# Mutating a nanobody against the Cat operon transcriptional regulator

The surface this nanobody covers on the Cat operon transcriptional regulator from Eubacteriales is built from helices and neighboring loops, with nonpolar side chains lying among acidic and basic ones.

Target sequence: MELKQLEYFRAIVDAGTISGAARDLHMTQPPLSYQIKMLEEELQVPLFLRGKKRITLTEAGKTLYEQAGNLLMLSDLAKREVIKSSQSAFVNISLKKICF

Starting nanobody (VHH): QVQLQESGGGLVQAGGSLRLSCAASGQTDSLNIMGWFRQAPGKEREFVALINYIVDKTYYADSVQGRFTISRDNAETTVYLQMNSLKPEDTAVYYCAAAERGNARRPGDFDYWGQGTQVTVSS

Predicted starting complex, target first:
Amino acid sequence: MELKQLEYFRAIVDAGTISGAARDLHMTQPPLSYQIKMLEEELQVPLFLRGKKRITLTEAGKTLYEQAGNLLMLSDLAKREVIKSSQSAFVNISLKKICF
Amino acid sequence: QVQLQESGGGLVQAGGSLRLSCAASGQTDSLNIMGWFRQAPGKEREFVALINYIVDKTYYADSVQGRFTISRDNAETTVYLQMNSLKPEDTAVYYCAAAERGNARRPGDFDYWGQGTQVTVSS
Repeated sequence: MELKQLEYFRAIVDAGTISGAARDLHMTQPPLSYQIKMLEEELQVPLFLRGKKRITLTEAGKTLYEQAGNLLMLSDLAKREVIKSSQSAFVNISLKKICF
Repeated sequence: QVQLQESGGGLVQAGGSLRLSCAASGQTDSLNIMGWFRQAPGKEREFVALINYIVDKTYYADSVQGRFTISRDNAETTVYLQMNSLKPEDTAVYYCAAAERGNARRPGDFDYWGQGTQVTVSS
């Protein structure tokens, strides 16, 4: 399960349509739909109800929407913490060079 | 296009109840969020309650949580706002709003608006 797939899934829910999500992501629909299909195949559950005129989530889809939000937030936090740690180490290395 | 028509506003004493209705007509298949905002004189329009049809959840402003209940009809074209334990602070024009965006929360996110219905709560 890739973080990019979770981004795509949330974008579809947030836009309210696949075409709106594709536009927001600067993509065409076929690659977007393909990645959602791959995600459903990996999870072995449908994420969207069939036969609806508008996007409607299954119970699994509602769960994934919440969990994907949490995972993407943690991913962003982790990236920021890694960058912050490297900046502190870079500053310490630079001060040692100056003192010598 | 979508048309929104509110009804049910009026004058009520503090502690009383009112039920607002909002009927959507036109191209309603694209509506993913419906809800209510209110505006008191001299104030910004503020969020009250909404239903998100994609995730099937309701959301409430803190100021109305536990007192107001948003609901919908089976056709998902009419929403209701049951307002209980009304306070003078609830006095405002109440607006029905609808959005095609699945994450609409702020007034600027909403595509369609009703004309508003006055709710006045006397002490």

All structures and binding outcomes here are computed, so experiments might tell a different story. Residues are numbered sequentially along each chain, not by an antibody scheme, and CDR1, CDR2 and CDR3 are the nanobody's binding loops. Each candidate is made from the running best, initially the starting nanobody, and compared with it.

## 1. Y53→P

Q: What does Y53→P in CDR2 do?

A: It is predicted to destabilize the complex greatly. Y53 rests against the target's R54, and with proline the model finds no reliable binding arrangement. Proline removes the aromatic ring and restricts the backbone, and either change could be responsible.

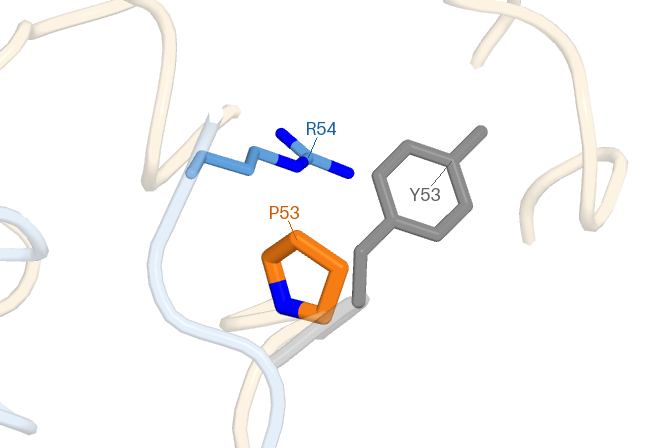
Y53→P beside target R54, with the old side chain gray, the new one orange and target residues blue. The close-ups each come from a single predicted structure, whose polar contacts are dashed; the text goes by what most predictions agree on, which may be fewer bonds.

## 2. D56→Q

Q: How does the nanobody fare when D56→Q removes a charge from CDR2?

A: Predicted affinity increases, and this candidate becomes the running best. D56 forms a salt bridge with target K62, whereas Q56 lies against target T56 and hydrogen-bonds to the backbone of target L57. The longer, neutral amide may suit this loop because it can donate hydrogen bonds as well as accept them. Elsewhere, binder V55 gains contact with target L57, while binder N32 loses its hydrogen bond to target G16.

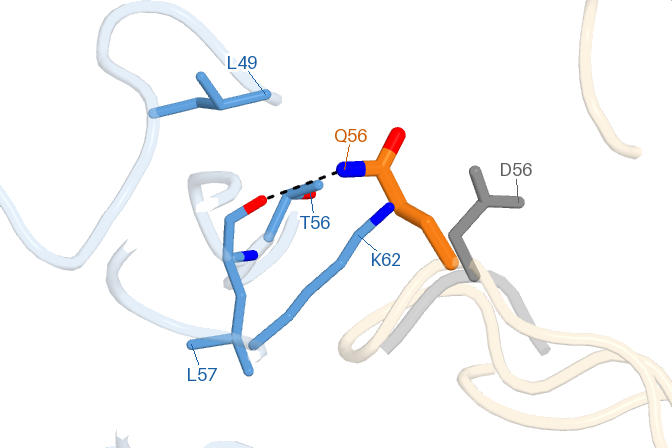
D56→Q with target L49, T56, L57 and K62.

## 3. I54→Y

Q: What follows from placing a ring in CDR2 with I54→Y?

A: A large predicted loss. I54 nestles against target V13 and I55, and its backbone pairs with that of target L57. The tyrosine variant cannot be placed with confidence, perhaps because the ring is too bulky for this nonpolar spot.

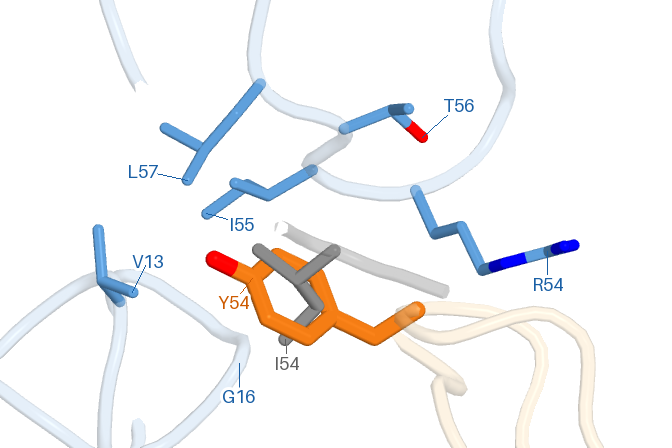
I54→Y among target V13, G16, I55 and L57.

## 4. R101→M

Q: What is the effect of R101→M in CDR3?

A: The candidate is much less likely to bind, by the model. R101 lies against target A15 and forms a salt bridge with target D24. Methionine is also long and flexible, yet no convincing complex emerges, which suggests that arginine's charged tip matters.

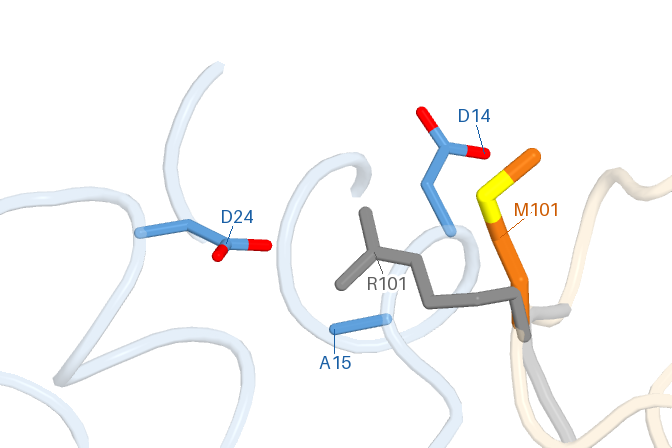
R101→M near target D14, A15 and D24.

## 5. D29→M/R101→Y

Q: What happens when D29→M/R101→Y alters CDR1 and CDR3 together?

A: Predicted affinity decreases sharply, and the nanobody's position becomes uncertain. Binder D29 pairs with target K53, and binder R101 with target D24. Neither neutral replacement can form a salt bridge, but this candidate cannot show how much each mutation costs.

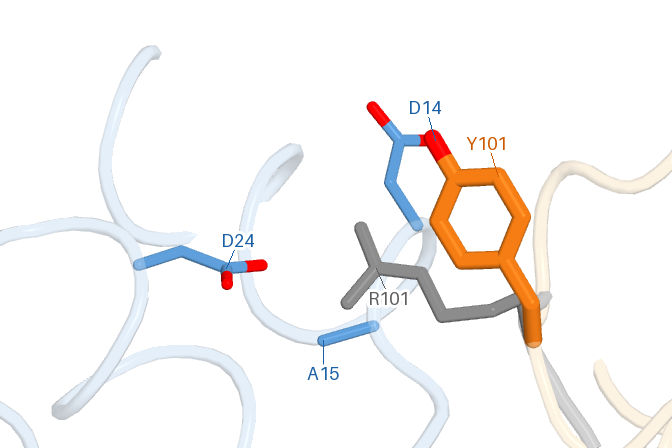
R101→Y near target D14, A15 and D24, with the variant laid onto the earlier design's pose.

## 6. N32→Y

Q: How does N32→Y in CDR1 turn out?

A: The predicted effect is strongly negative. N32 only grazes target G16 and R54, but light contact need not mean spare room. Tyrosine leaves the model without a dependable placement, possibly through crowding or a change in loop shape.

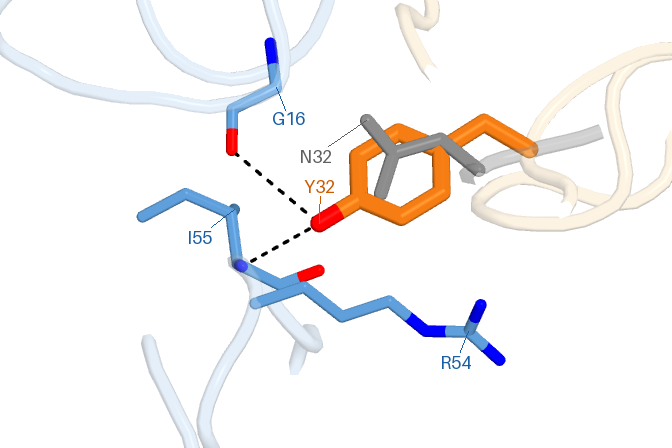
N32→Y beside target G16, R54 and I55.

## 7. D29→T/N103→D

Q: What comes of D29→T/N103→D, which takes an acid from CDR1 and adds one to CDR3?

A: A predicted gain, and both mutations enter the running best. T29 still touches target K53 but gives up the salt bridge. D103 keeps asparagine's packing and backbone hydrogen bond with target D14, while bringing two negative charges close together. Both changes look electrostatically unfavorable, so the contacts do not explain the gain, and neither mutation can be credited alone.

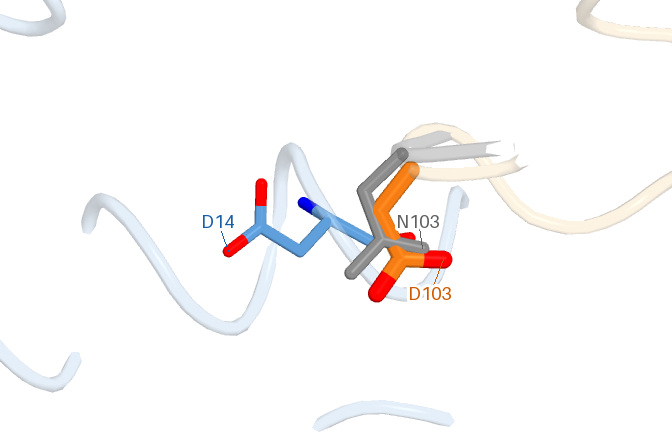
N103→D next to target D14.

## 8. R101→Y

Q: What does R101→Y in CDR3 do on its own?

A: It is predicted to destabilize the complex severely, leaving no trustworthy arrangement. Arginine's contacts with target A15 and D24 are again at stake. Tyrosine and methionine differ in shape but both lack a positive charge, which supports a role for the salt bridge.

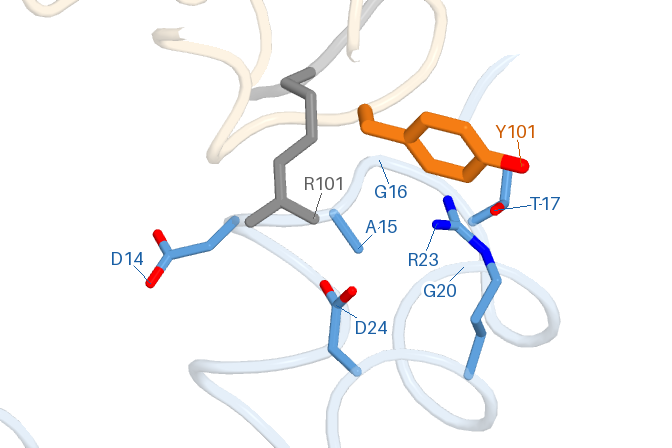
R101→Y amid target residues including D14, A15, R23 and D24.

## 9. Q56→T

Q: How does shortening a CDR2 side chain with Q56→T play out?

A: Predicted affinity decreases greatly. Q56 touches target T56 and K62 and bonds to the backbone of target L57. Threonine makes only a hydrogen bond to target K62, and binder T28 loses its backbone bond to target R54. Threonine is probably too short to reach where glutamine does.

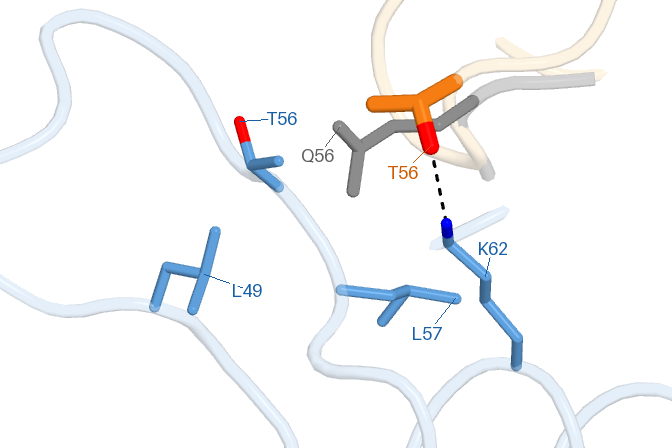
Q56→T with target L49, T56, L57 and K62.

## 10. E100→F/D103→Y

Q: What results when E100→F/D103→Y swaps two CDR3 acids for aromatics?

A: The nanobody is far less likely to bind, by the model. Beforehand, E100 just brushes target A15 and G16, and D103 pairs backbones with target D14. Afterward, no clear binding mode is found. The added bulk may distort CDR3, though the two mutations' effects cannot be separated.

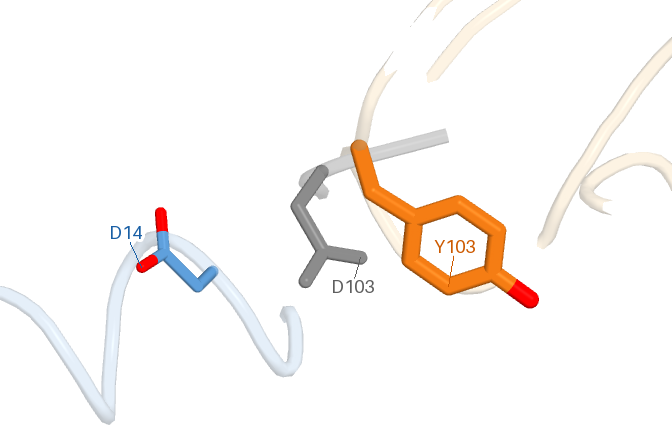
D103→Y beside target D14, with the variant superimposed on the earlier design's pose.

## 11. L31→Y

Q: What follows from placing a ring in CDR1 with L31→Y?

A: It is predicted to stabilize the complex and is carried forward. Leucine and tyrosine both bond to target R54 through their backbone, so the ring adds no evident contact. Neighboring binder N32, however, regains its hydrogen bond to the backbone of target G16. Tyrosine may therefore help indirectly, by adjusting how CDR1 sits.

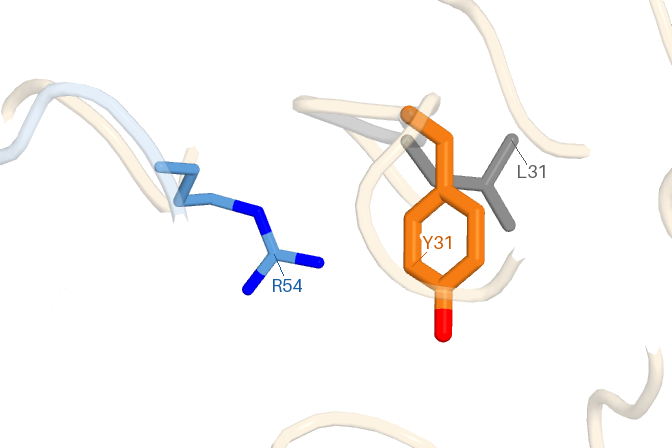
L31→Y beside target R54.

## 12. Q56→D/P107→A

Q: What is the effect of Q56→D/P107→A, in CDR2 and CDR3?

A: A large predicted loss. D56 trades glutamine's contacts with target T56 and L57 for the original salt bridge to target K62, while binder position 107 has no lasting contact either way. The nanobody shifts, so that its N32, I54 and V55 gain contacts with target D14, Y65 and E66, respectively, but its T28, T29 and Y31 let go of target K53 and R54. The result agrees with candidate 2, although removing the proline may also contribute.

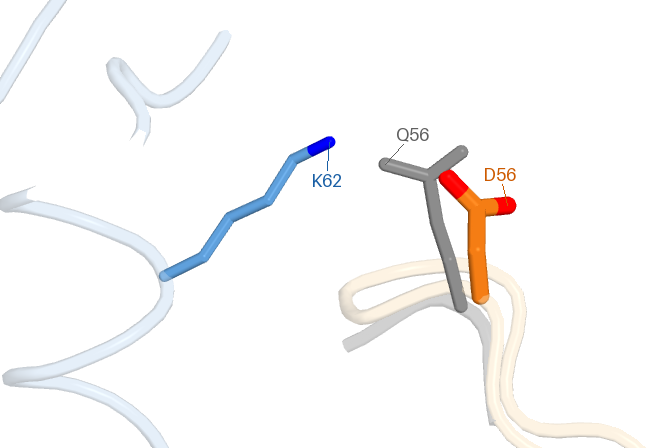
Q56→D near target K62, with the old binder laid onto the new pose.

## 13. D103→H

Q: How does D103→H in CDR3 fare?

A: The predicted effect is strongly negative. Histidine ends the close approach of like charges at target D14 and still bonds to that residue's backbone. However, the backbone-to-backbone pairing and packing there disappear, and binder R101 loses contact with target A15. The fit of this loop seems to matter more than relieving repulsion.

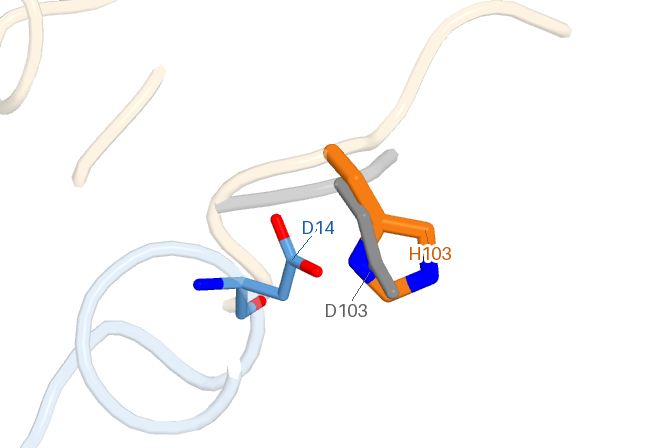
D103→H next to target D14.

## 14. N52→R/A99→G

Q: What happens with N52→R/A99→G, in CDR2 and CDR3?

A: Predicted affinity decreases steeply. Neither original residue touches the target consistently. R52 only skims target Y65, G99 stays out of steady contact, and binder I54 gains packing against target L57. These contacts do not account for the loss, which might instead reflect altered support for the loops.

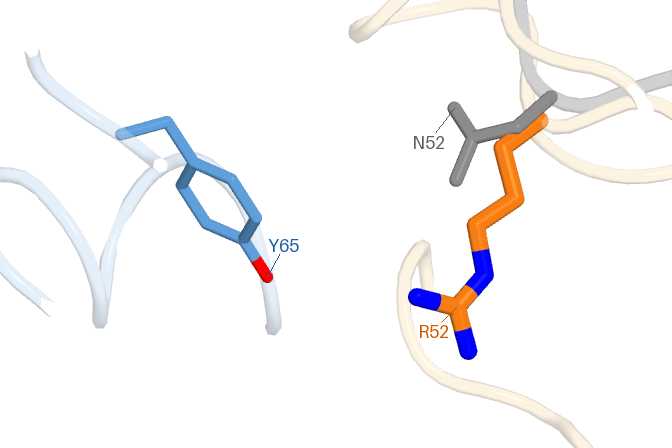
N52→R near target Y65.

## 15. I54→L

Q: What does exchanging isomers in CDR2 with I54→L do?

A: By the model, this candidate is much less likely to bind. Leucine keeps the contacts with target G16 and I55 and the backbone bond to target L57, but no longer touches target V13. Together with the tyrosine result, this suggests that the site selects for isoleucine's shape as well as its nonpolar character.

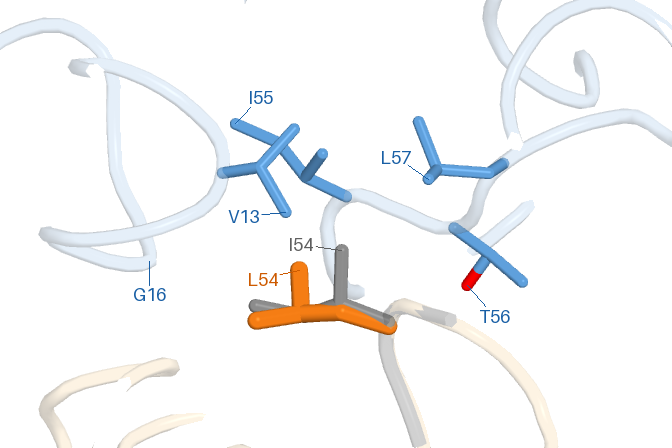
I54→L among target V13, G16, I55 and L57.

## 16. Y31→W

Q: How does enlarging the CDR1 ring with Y31→W turn out?

A: It brings a large predicted loss. The backbone bond to target R54 persists, so the contacts offer no explanation. Since tyrosine outperforms both leucine and tryptophan, its particular size or its hydroxyl may matter.

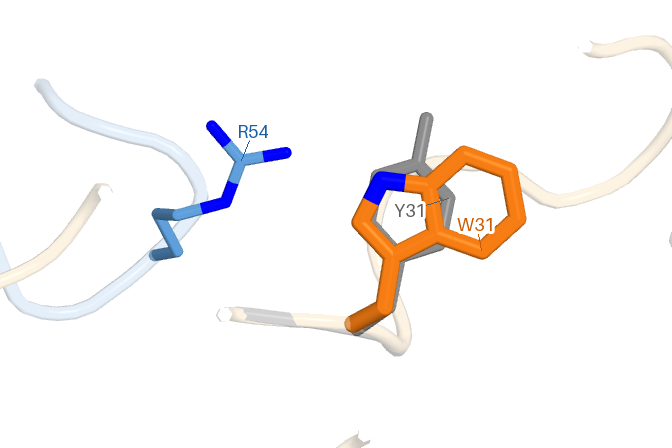
Y31→W beside target R54.

## 17. Y31→H/Y53→F

Q: What comes of replacing tyrosines in CDR1 and CDR2 with Y31→H/Y53→F?

A: The predicted effect is negative. H31 keeps the backbone bond to target R54, and F53 still lies against that arginine, but binder I54 loses contact with target V13. That contact also vanishes in candidate 15 and may contribute here, though neither mutation can be singled out.

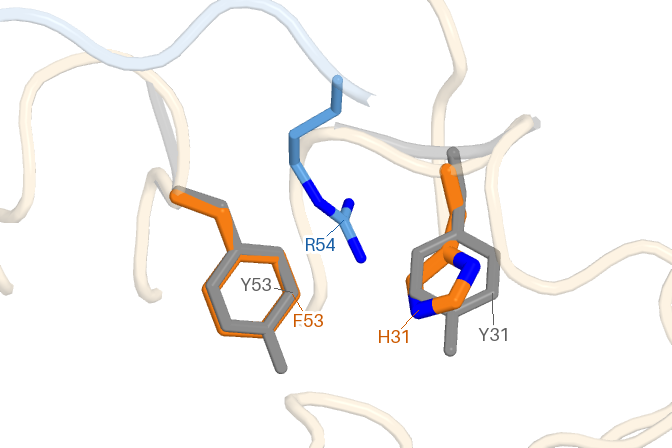
Y31→H/Y53→F around target R54.

## What this target wants from a binder

The overall best is candidate 11, carrying D29→T/L31→Y/D56→Q/N103→D. It shows a large predicted gain over the start, and its interface is modelled with moderate confidence.

Final sequence: QVQLQESGGGLVQAGGSLRLSCAASGQTTSYNIMGWFRQAPGKEREFVALINYIVQKTYYADSVQGRFTISRDNAETTVYLQMNSLKPEDTAVYYCAAAERGDARRPGDFDYWGQGTQVTVSS

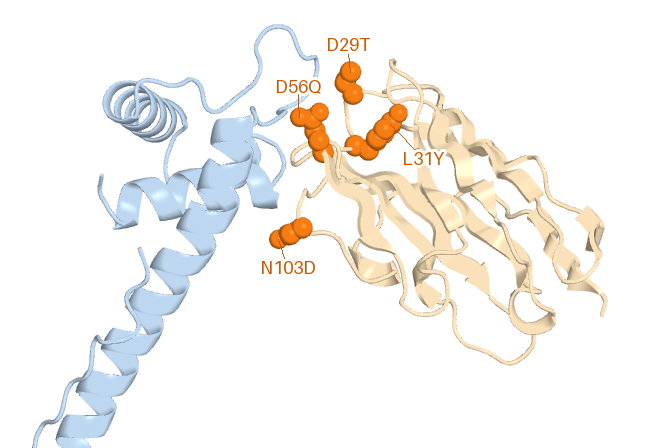
The final complex, with the target pale blue, the binder pale orange and side chains that differ from the start shown as orange spheres.

In CDR2, the predictions favor an aromatic ring at 53 against target R54, isoleucine at 54 against target V13, G16 and I55, and a long, neutral amide at 56 that reaches the backbone of target L57. Binder V55 adds nonpolar contact and framework E76 forms a salt bridge with target R54, though neither is varied.

In CDR3, they favor arginine at 101 facing target D24, with G102 and a compact residue at 103 pairing backbones with target D14. In CDR1, they favor tyrosine at 31 and the small, polar N32, beside target R54 and G16. Binder T29 and D103 are supported as an improvement only as a pair.

The predictions argue against proline at 53, neutral replacements at 101, shorter side chains at 56, tryptophan at 31 and rings at 32, 54 or 103. Even leucine at 54 is disfavored, which suggests that this surface rewards precise shape and backbone hydrogen bonding more than added bulk.